Scientist: The target is a DUF1877 domain-containing protein from Amycolatopsis, and the sequence may be only one domain of it: MGMCGAYLRVTPEELRELIEEPERYWTYAEKADGTERAMDIDKAWNALWFLAKRAGFEVDFVLGGTLLGEADSDGPPRYFIADQVRTVSAEMARTGFDRLLEGVELSELEAEGIYPSIWDEPDALDYVRGHYNELVTFFAEAAKAGEPVVTIIT
The binder is an 89-residue minibinder, and this is its starting sequence: RRRFRFYRRYFYKYSFKSIKRRFEKYYERFKDFPGVKEVFDYYMKKLEKFDDYDEPSEEENEEIYDLFEEFERFLIKIFLKYYLLNRLV

In silico complex, binder last:
């Protein structure tokens, strides 16, 4: 089983509870599973991280955010406050996937060793595109609701 | 959590030599992180039994895939640990 990126909308109250007791993340994630409050970008996170960094996103929506728990633990969750969620959503709204890819070749992803090792396959970019577009919708809904977002690579 | 069907669909197309090159490419990227050389050497030794084989069996391909995925998981965890430790904010 590979390492996947996951995102969870939380209320401000739920975020306060998670800051006090980060272990609750798993309970909240399980409760939200299969609903619009949770989504999974599968293994696309590394490629999206590379592309978004290159595109100059102010908020690193893949590996950014504030830690929930200790940094040296095994893949701790991280959160974005509502203002950061709105910033991400605004940046995504002006940055369609084709613009995110501008000036990037598949060979560059391969040379950078981007996880997973799929960048010599013709469908690899469509795989990433699909997950980015889902994430755009997710962040837009969270921003509209004024809600924080929690993310994890597990 | 969704199965990564895209990745698994393509893995069985690769020769053992190509898969070994993918191990080596990951190693070159991550070799400066603590413990990576030792873990890489461990996997290279486990893969030695497949050297000089023309075509691995289906069971052998599953073993090779599982070893490759274990290595990837180790590398990602160590990368994330050091990346997150260095952020502080």
């Amino acid at each position: 089983m590979g390492m996947c990126g996951a995102y969870l909308r939380v209320t401000p109250e739920e975020l306060r509870e998670l800051i006090e007791e980060p272990e609750r993340y798993w309970t909240y994630a399980e409760k939200a599973d299969g609903t619009e409050r949770a989504m999974d970008i599968d293994k696309a996170w590394n490629a999206l991280w590379f592309l978004a960094k290159r595109a100059g996103f102010e908020v690193d929506f893949v590996l950014g955010g504030t830690l929930l728990g200790e940094a040296d633990s095994d893949g701790p969750p991280r959160y974005f406050i509502a203002d950061q969620v709105r910033t991400v959503s605004a940046e995504m709204a002006r940055t369609g996937f084709d613009r995110l890819l501008e000036g990037v070749e598949l060979s560059e992803l391969e040379a950078e060793g981007i996880y997973p090792s799929i960048w010599d396959e013709p469908d690899a970019l469509d795989y990433v595109r699909g997950h980015y577009n889902e994430l755009v919708t997710f962040f837009a809904e969270a921003a509209k609701a004024g809600e924080p977002v929690v993310t994890i690579i597990t | 959590r969704r199965r990564f069907r895209f990745y698994r669909r393509y893995f069985y197309k690769y020769s053992f030599k190509s898969i070994k090159r993918r191990f080596e490419k990951y190693y070159e990227r991550f070799k400066d992180f603590p413990g990576v050389k030792e873990v890489f050497d461990y996997y290279m030794k486990k893969l030695e039994k497949f050297d000089d084989y023309d075509e691995p069996s289906e069971e052998e391909n599953e073993e090779i895939y599982d070893l490759f995925e274990e290595f990837e998981r180790f590398l990602i965890k160590i990368f994330l640990k050091y990346y997150l430790l260095n952020r502080l904010v």

Colleague: Everything here, structures and outcomes alike, is computed from a model's view of the interface, and nothing has been measured.

Scientist: The first variant has one change, K to W at position 77. What does K77 do beforehand?

Colleague: It sits on helix 4, the binder's last helix, where it lies against the target's M3 and D74 and forms a salt bridge with D74. The variant scores below the starting design, so the start remains the running best. W77 still covers M3 and D74 and adds G75, but it has no charge to pair with D74. That lost pairing is the likely reason, since the extra surface doesn't make up for it.

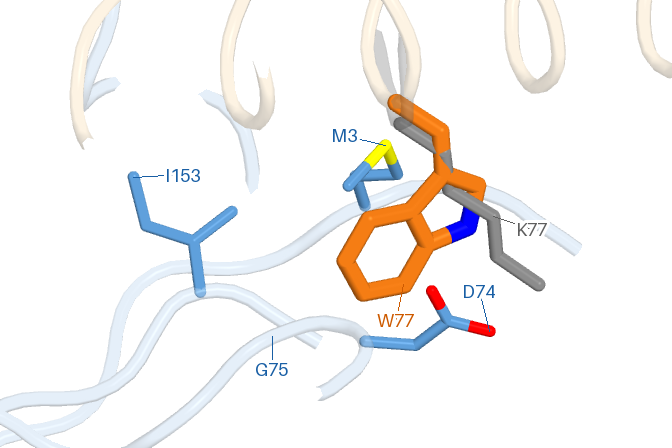
K to W at position 77, with the target's M3, D74, G75 and I153; the old side chain is gray, the new one orange and the target's residues blue. In every panel, a dashed line is a polar contact in that particular model; the discussion ignores those that don't recur across predictions.

Scientist: Next, three changes together on helix 4: F to I at position 79, K to N at position 81 and R to L at position 87. F79 rests on the target's W49 and L63, and K81 on D72. R87 hydrogen-bonds to the backbone of L63 and G65 and lies against G64. Does the variant hold up?

Colleague: It is predicted to bind worse, and the starting design stays in place. I79 and L87 have no steady contact with the target, N81 only grazes D74 and G75, and the whole binder shifts in its modelled pose. A plausible reason is the loss of a large aromatic and a hydrogen-bonding charged side chain at once, though the three changes can't be separated.

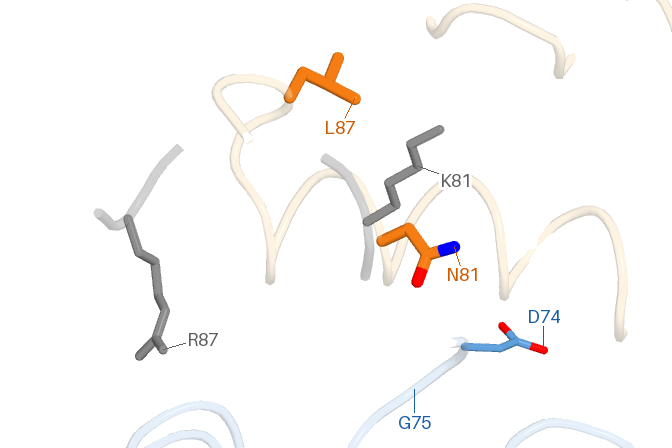
R to L at position 87 and K to N at position 81, with the target's D74 and G75.

Scientist: Now L to Y at position 84, alone. L84 is on helix 4 too, against the target's L67 and P76.

Colleague: This one scores above the starting design and becomes the running best. Y84 keeps L67 and P76, and adds contacts with L63, A71 and R78. It also hydrogen-bonds to R78 and to the backbone of L63. Being larger than leucine, and having a hydroxyl, tyrosine can probably use both the greasy and the polar parts of this patch.

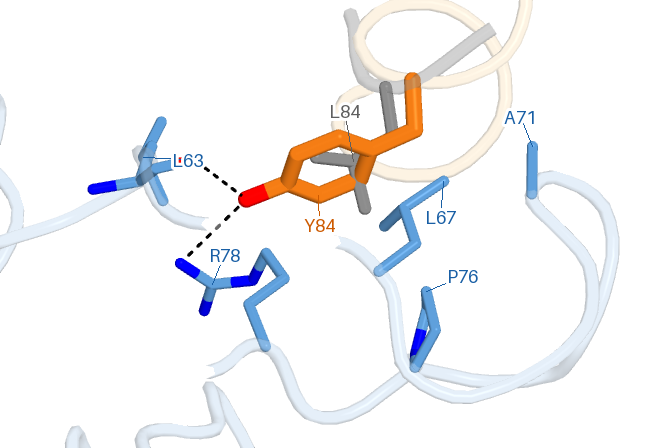
L to Y at position 84, with the target's L63, L67, A71, P76 and R78.

Scientist: With Y84 in place, the next variant changes I to M at position 76. That helix 4 residue fits against M3, W45 and Y115 of the target. What happens?

Colleague: The change is predicted to be harmless, with a score about level with the running best, which stays as it was. M76 touches the same three residues. Both side chains are hydrophobic and of similar bulk, which probably explains why little changes.

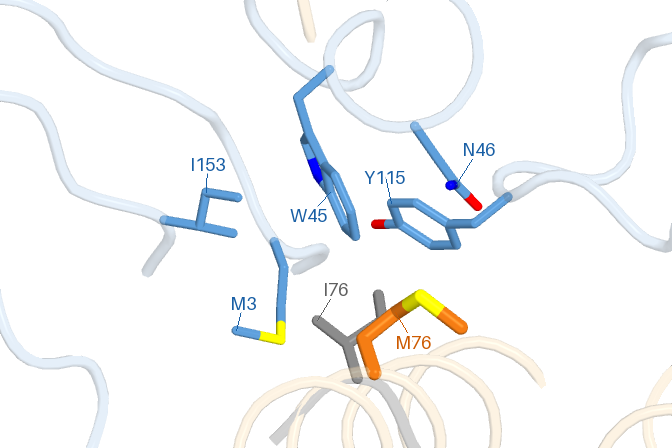
I to M at position 76, with the target's M3, W45, N46, Y115 and I153.

Scientist: Three changes again: R to W at position 3, F to W at position 6 and Y to E at position 84. What is at stake?

Colleague: On helix 1, R3 has a salt bridge with the target's D40, and F6 lies against I118, D123, A124 and Y127. Y84 has the contacts it gained earlier.

Scientist: And the outcome?

Colleague: The combination is predicted to be very harmful, far below the running best, which is kept. W3 and E84 make no steady contact, and W6 keeps only I118 and Y127. So a salt bridge, part of an aromatic contact and the whole Y84 patch go together. The small, charged E84 is a poor match for a largely hydrophobic patch, but the share of each change is unknown.

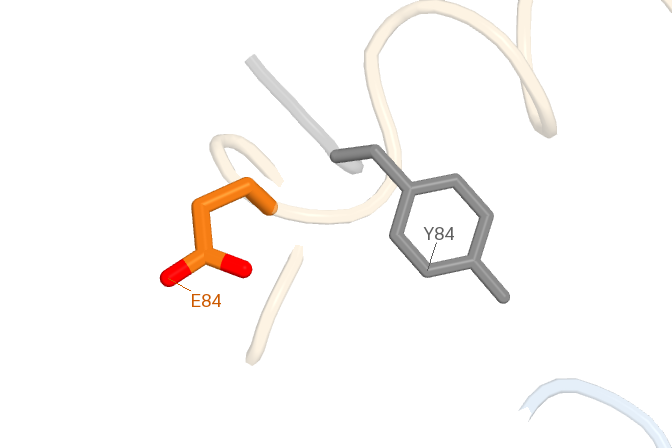
Y to E at position 84, where no target residue is close enough to be drawn.

Scientist: Then two changes on helix 4: F to Y at position 68, which sits on the target's S117, and R to F at position 73, which touches M3 and hydrogen-bonds to the backbone of M1.

Colleague: The pair scores below the running best, so neither change is kept. Y68 actually gains a hydrogen bond to S117, and F73 spreads over M1, G2 and M3. What disappears is R73's hydrogen bond, along with Y10's to D123 and some contacts of E69 and Y84. Phenylalanine can't replace arginine's polar role, which may matter here, but the pair leaves that unproven.

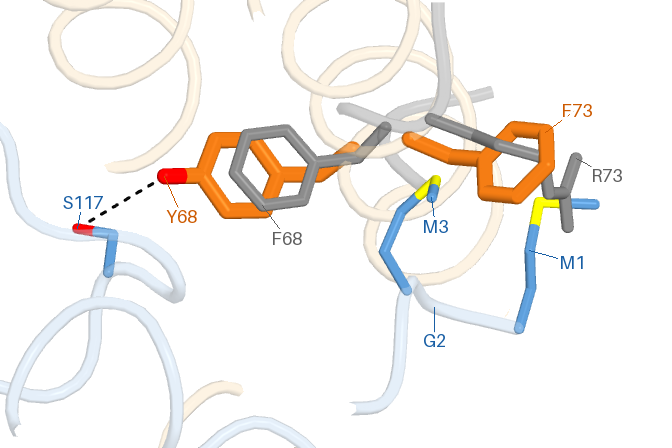
R to F at position 73 and F to Y at position 68, with the target's M1, G2, M3 and S117.

Scientist: The next variant carries R to S at position 1, R to K at position 22 and R to V at position 29. Which of those arginines are working?

Colleague: R1, in the loop at the start of the chain, has no steady contact. R22, on helix 2, pairs with the target's D120 and hydrogen-bonds to S117, both side chain and backbone. R29, further along helix 2, lies on G113 and hydrogen-bonds to the backbone of E112 and G113.

Scientist: So three positive side chains change, and one stays positive. How does it score?

Colleague: Above the running best, and all three changes are carried forward. K22 keeps every contact R22 had, as its retained charge would suggest. V29 gives up the hydrogen bonds but rests on E112 and G113, while S1 only brushes D42. The contacts don't show which change brings the predicted gain.

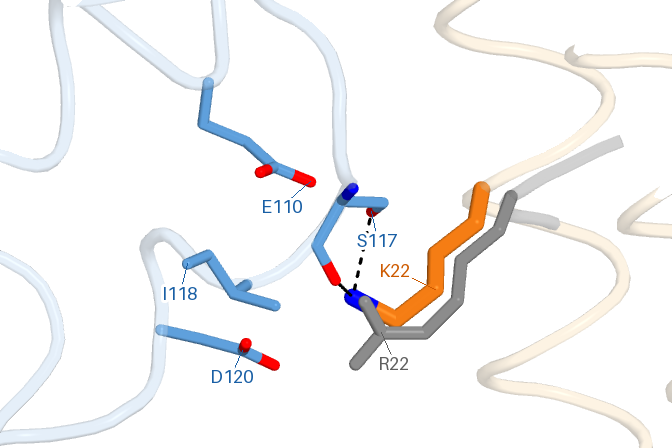
R to K at position 22, with the target's E110, S117, I118 and D120.

Scientist: On that new background, two helix 2 changes: K to T at position 25 and F to Y at position 30. K25 grazes the target's E110 and A111, and F30 grazes G113.

Colleague: No real difference is predicted, and the running best stays. T25 still grazes E110, and Y30 picks up a hydrogen bond to the backbone of G113. Both residues had only light contact to begin with, so there was probably little to lose.

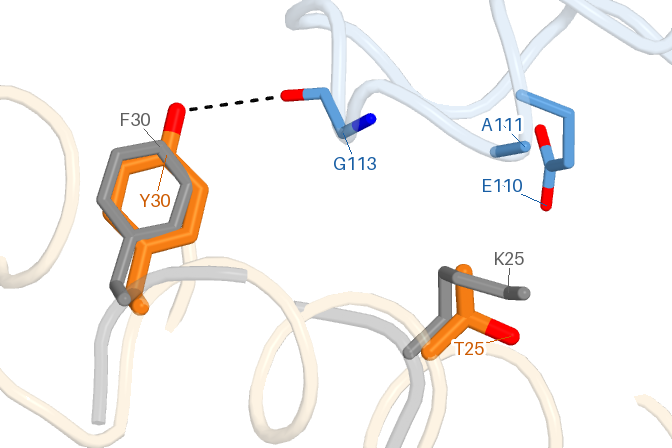
K to T at position 25 and F to Y at position 30, with the target's E110, A111 and G113.

Scientist: Back on helix 4, Y to R at position 83 comes with R to E at position 87. Y83 covers W49 and L63 of the target, and R87 hydrogen-bonds to the backbone of L63 and G65. Is a charge acceptable at 83?

Colleague: The pair is predicted to be harmful, and the running best is unchanged. R83 does find a salt bridge with D60 and still touches L63, but it loses W49 and comes near the target's K53, which is also positive. E87 touches nothing steadily. Losing the aromatic ring at 83 and the hydrogen bonds at 87 is the likely cause, in unknown proportions.

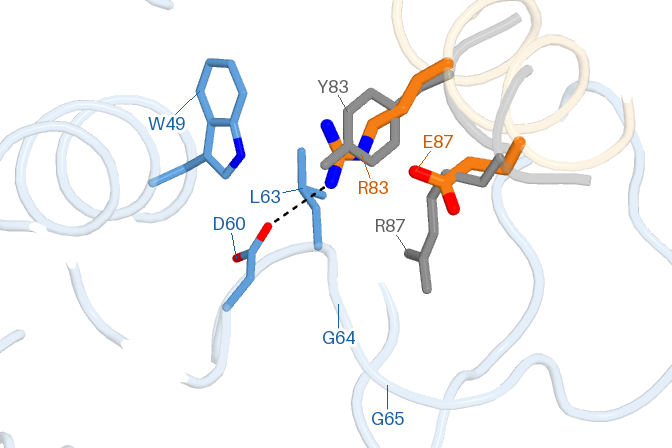
Y to R at position 83 and R to E at position 87, with the target's W49, D60, L63, G64 and G65.

Scientist: Now R to K at position 2, Y to S at position 12 and K to T at position 25. In the running best, R2 on helix 1 and Y12 in the following loop have no steady contact, and K25 is still only grazing E110 and A111.

Colleague: This variant scores about the same, so the running best stands. K2 and S12 remain without steady contacts, and T25 grazes the same two residues. Positions that hardly meet the target would be expected to tolerate such changes.

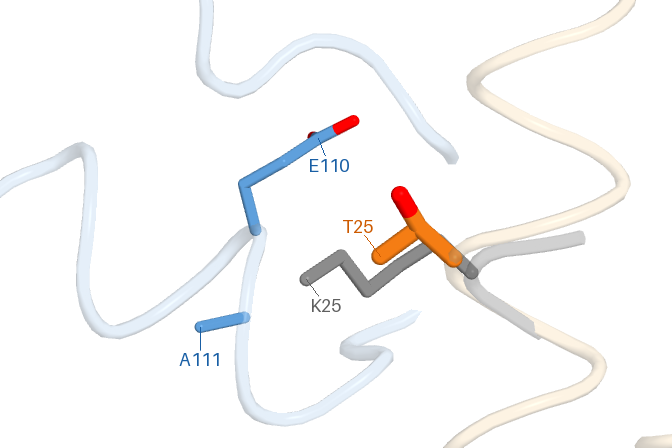
K to T at position 25, with the target's E110 and A111.

Scientist: Another group of three: F to Y at position 4, Y to S at position 83 and R to K at position 87. F4, on helix 1, grazes D42, while Y83 and R87 have the contacts already described. Does keeping a positive charge at 87 help?

Colleague: Not enough to rescue the group, which is predicted to bind worse and is dropped. K87 only grazes G64, without R87's hydrogen bonds. S83 grazes L63 and loses W49, and Y4 has no steady contact. Serine is too small to cover what tyrosine did, which probably contributes, but the group doesn't isolate it.

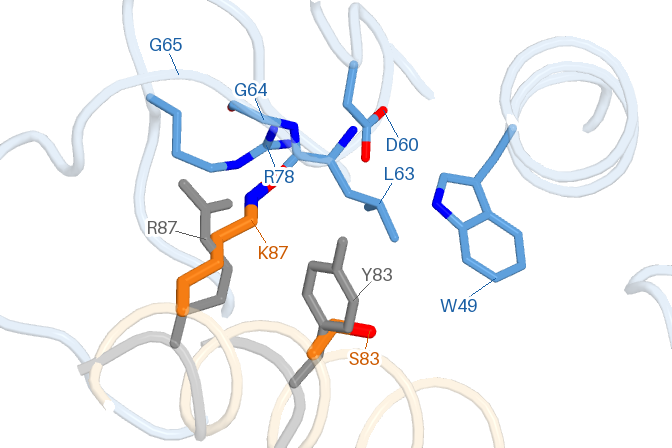
R to K at position 87 and Y to S at position 83, with the target's W49, D60, L63, G64, G65 and R78.

Scientist: A single change next: E to R at position 72, on helix 4. E72 rests against the target's Y115.

Colleague: It scores far below the running best, which is kept. Yet R72 looks busy: it stays on Y115, adds P116 and hydrogen-bonds to the backbone of P116. Elsewhere, K22 and F68 lose contact with S117, and V29 loses G113. The local contacts don't explain so large a drop. The reversed charge is one possible reason.

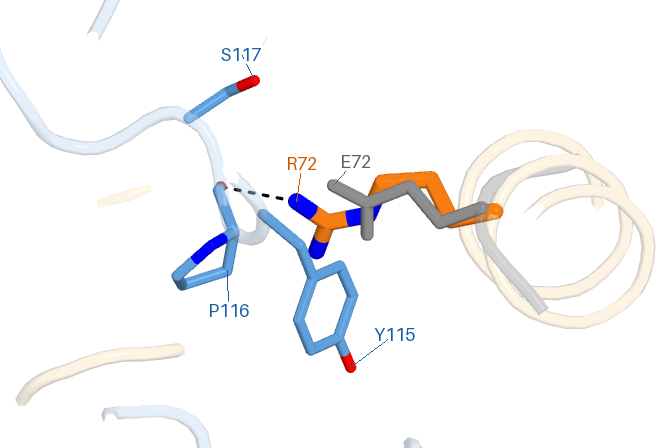
E to R at position 72, with the target's Y115, P116 and S117.

Scientist: What if position 72 becomes neutral instead? This variant has E to Q there, plus I to V at position 76, which still sits against M3, W45 and Y115.

Colleague: The two together are predicted to be harmless, level with the running best, which doesn't change. Q72 touches Y115 and P116, and V76 keeps all three of its neighbors. So a negative charge at 72 doesn't seem essential, which suggests that the positive one was the problem. At 76, a hydrophobic side chain again appears to be enough.

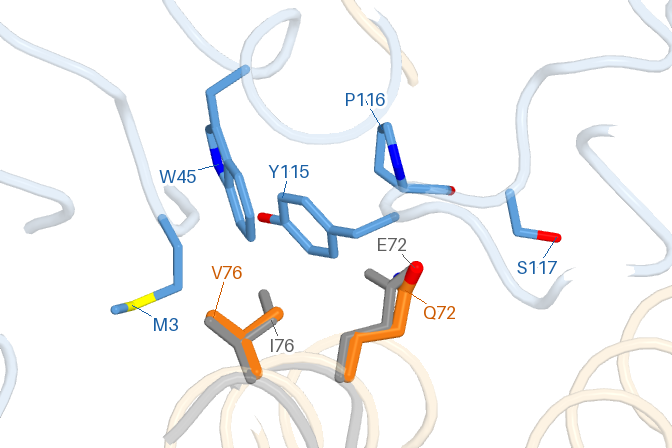
I to V at position 76 and E to Q at position 72, with the target's M3, W45, Y115, P116 and S117.

Scientist: Then R to Q at position 73, Y to F at position 83 and L to K at position 88. By now R73 only touches M3, Y83 still covers W49 and L63, and L88, in the loop at the chain's end, lies on A71.

Colleague: That scores about the same, and the running best remains. Q73 just grazes M1 and G2, F83 keeps L63 but not a steady contact with W49, and K88 loses A71. At 83 the aromatic ring survives, unlike with arginine or serine, which may be why this group holds up.

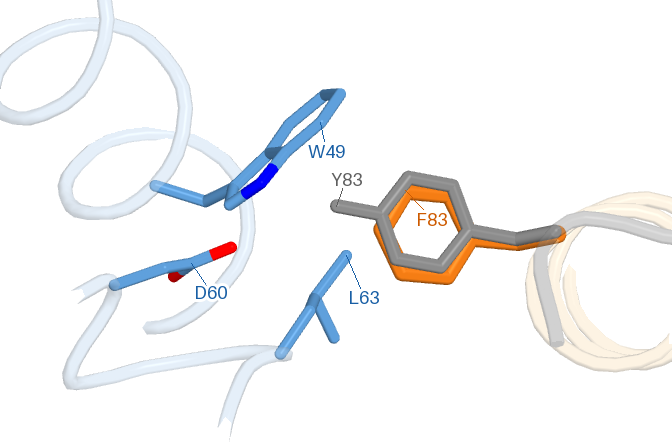
Y to F at position 83, with the target's W49, D60 and L63.

Scientist: And R to K at position 73 on its own, with R73 still against M3?

Colleague: Neutral again, so the running best keeps its arginine. K73 also lies against M3. The charge is the same and so is the contact, which fits the flat result.

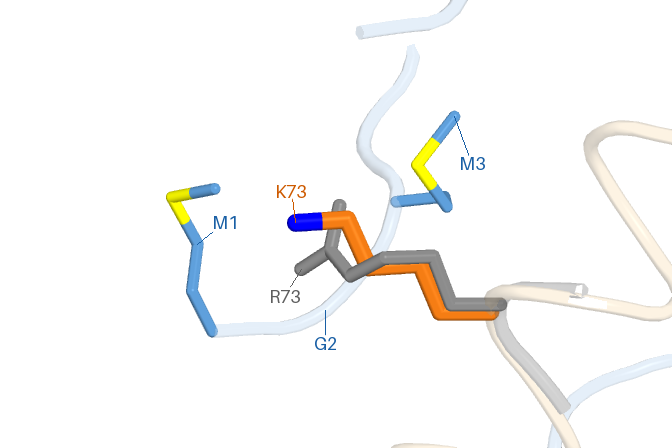
R to K at position 73, with the target's M1, G2 and M3.

Scientist: Now two tyrosines change: Y to F at position 10, on helix 1, and Y to L at position 14, in the loop after it. Y10 grazes the target's E121 and D123. Y14 lies on D120 and hydrogen-bonds to D120 and E121.

Colleague: The pair scores far above the running best and replaces it. F10 now makes firm contact with I118, E121, D123, A124 and Y127. L14 only grazes D120, so its hydrogen bonds are gone. Away from the changes, R2 forms salt bridges with D40 and D42. A more hydrophobic ring at 10 suits I118, A124 and Y127, which is a reasonable explanation, but the two changes were never tested apart.

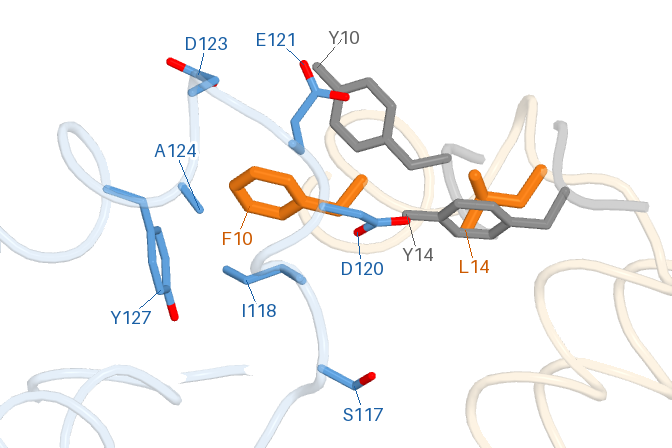
Y to F at position 10 and Y to L at position 14, with the target's S117, I118, D120, E121, D123, A124 and Y127.

Scientist: On the new running best, R to H at position 9, F to Q at position 30 and E to L at position 69. R9, on helix 1, pairs with D123 and lies on Y127. F30 grazes G113. E69, on helix 4, touches M1 and hydrogen-bonds to the backbone of G2.

Colleague: The three are predicted to bind worse together, and the running best holds. H9 has no steady contact, and L69 only grazes K43. Q30 does gain a hydrogen bond to Y115. The likely cost is in the polar contacts lost at 9 and 69, since leucine can't hydrogen-bond through its side chain, but the blame can't be divided.

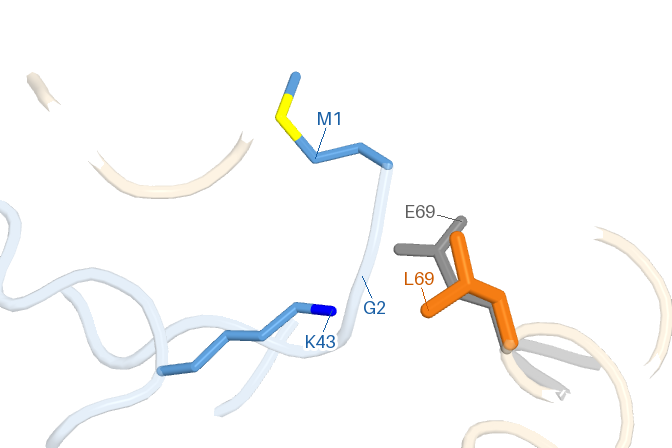
E to L at position 69, with the target's M1, G2 and K43.

Scientist: Here is R to N at position 3 with R to K at position 87. R3 now only grazes M1, and R87 still hydrogen-bonds to the backbone of L63 and G65.

Colleague: This scores below the running best, which stays. Neither N3 nor K87 has a steady contact, the modelled pose shifts, and R2 loses its salt bridges with D40 and D42. Lysine keeps the charge at 87 but again not arginine's hydrogen bonds, a likely factor alongside the shift.

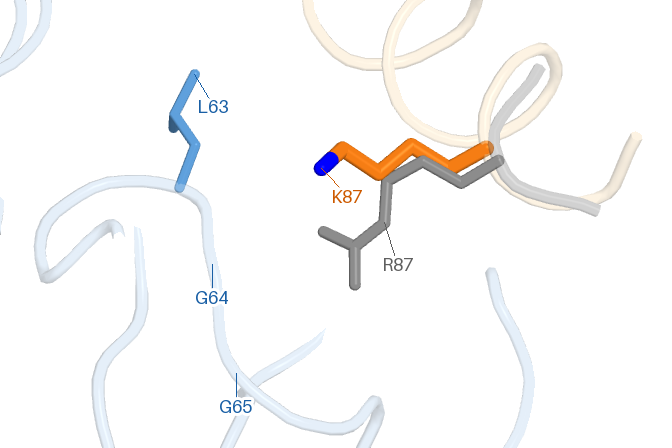
R to K at position 87, with the target's L63, G64 and G65.

Scientist: Which design is the overall best, then?

Colleague: The one with Y84, S1, K22, V29, F10 and L14. It scores far above the start, and its modelled interface is a confident one. Its sequence is: SRRFRFYRRFFYKLSFKSIKRKFEKYYEVFKDFPGVKEVFDYYMKKLEKFDDYDEPSEEENEEIYDLFEEFERFLIKIFLKYYYLNRLV

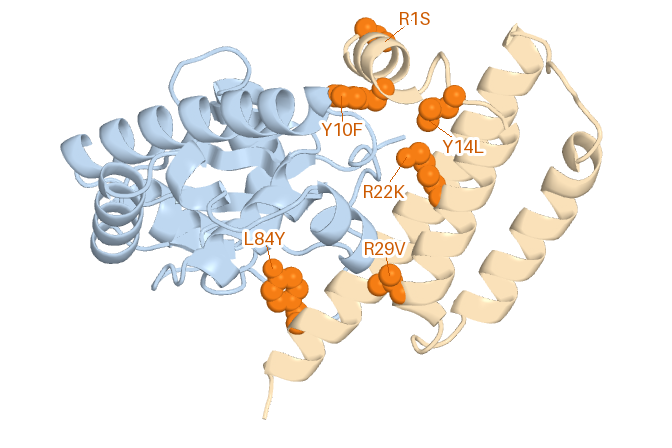
The whole final complex, with the target pale blue, the binder pale orange and the side chains that differ from the start as orange spheres.

Scientist: What does this target want from a binder?

Colleague: The predictions favor a helix 4 that is mostly hydrophobic, with polar residues at set points. Position 84 has the clearest lesson: tyrosine beats leucine when changed alone. Position 83 seems to want an aromatic ring over W49 and L63, and 79 may too. Position 76 needs only a hydrophobic side chain against M3, W45 and Y115.

Scientist: And the charged positions?

Colleague: Keep a positive charge at 77 to pair with D74. Arginine at 87 looks worth keeping, since leucine, glutamate and lysine all appear in variants that score worse, though never alone. Avoid a positive charge at 72, where glutamine is tolerated. At 73, lysine serves as well as arginine. On helix 2, lysine at 22 can hold D120 and S117.

Scientist: What about helix 1?

Colleague: Phenylalanine at 10 looks favorable against I118, A124 and Y127, with the doubt that it arrived together with L14. Arginines at 2 and 9 face the acidic D40, D42 and D123, so positive charge makes sense there, although neither has been isolated. Changes at 25 matter little. The main things to avoid are losing the aromatic side chains on helix 4 and trading a working charge for mere bulk, as at 77.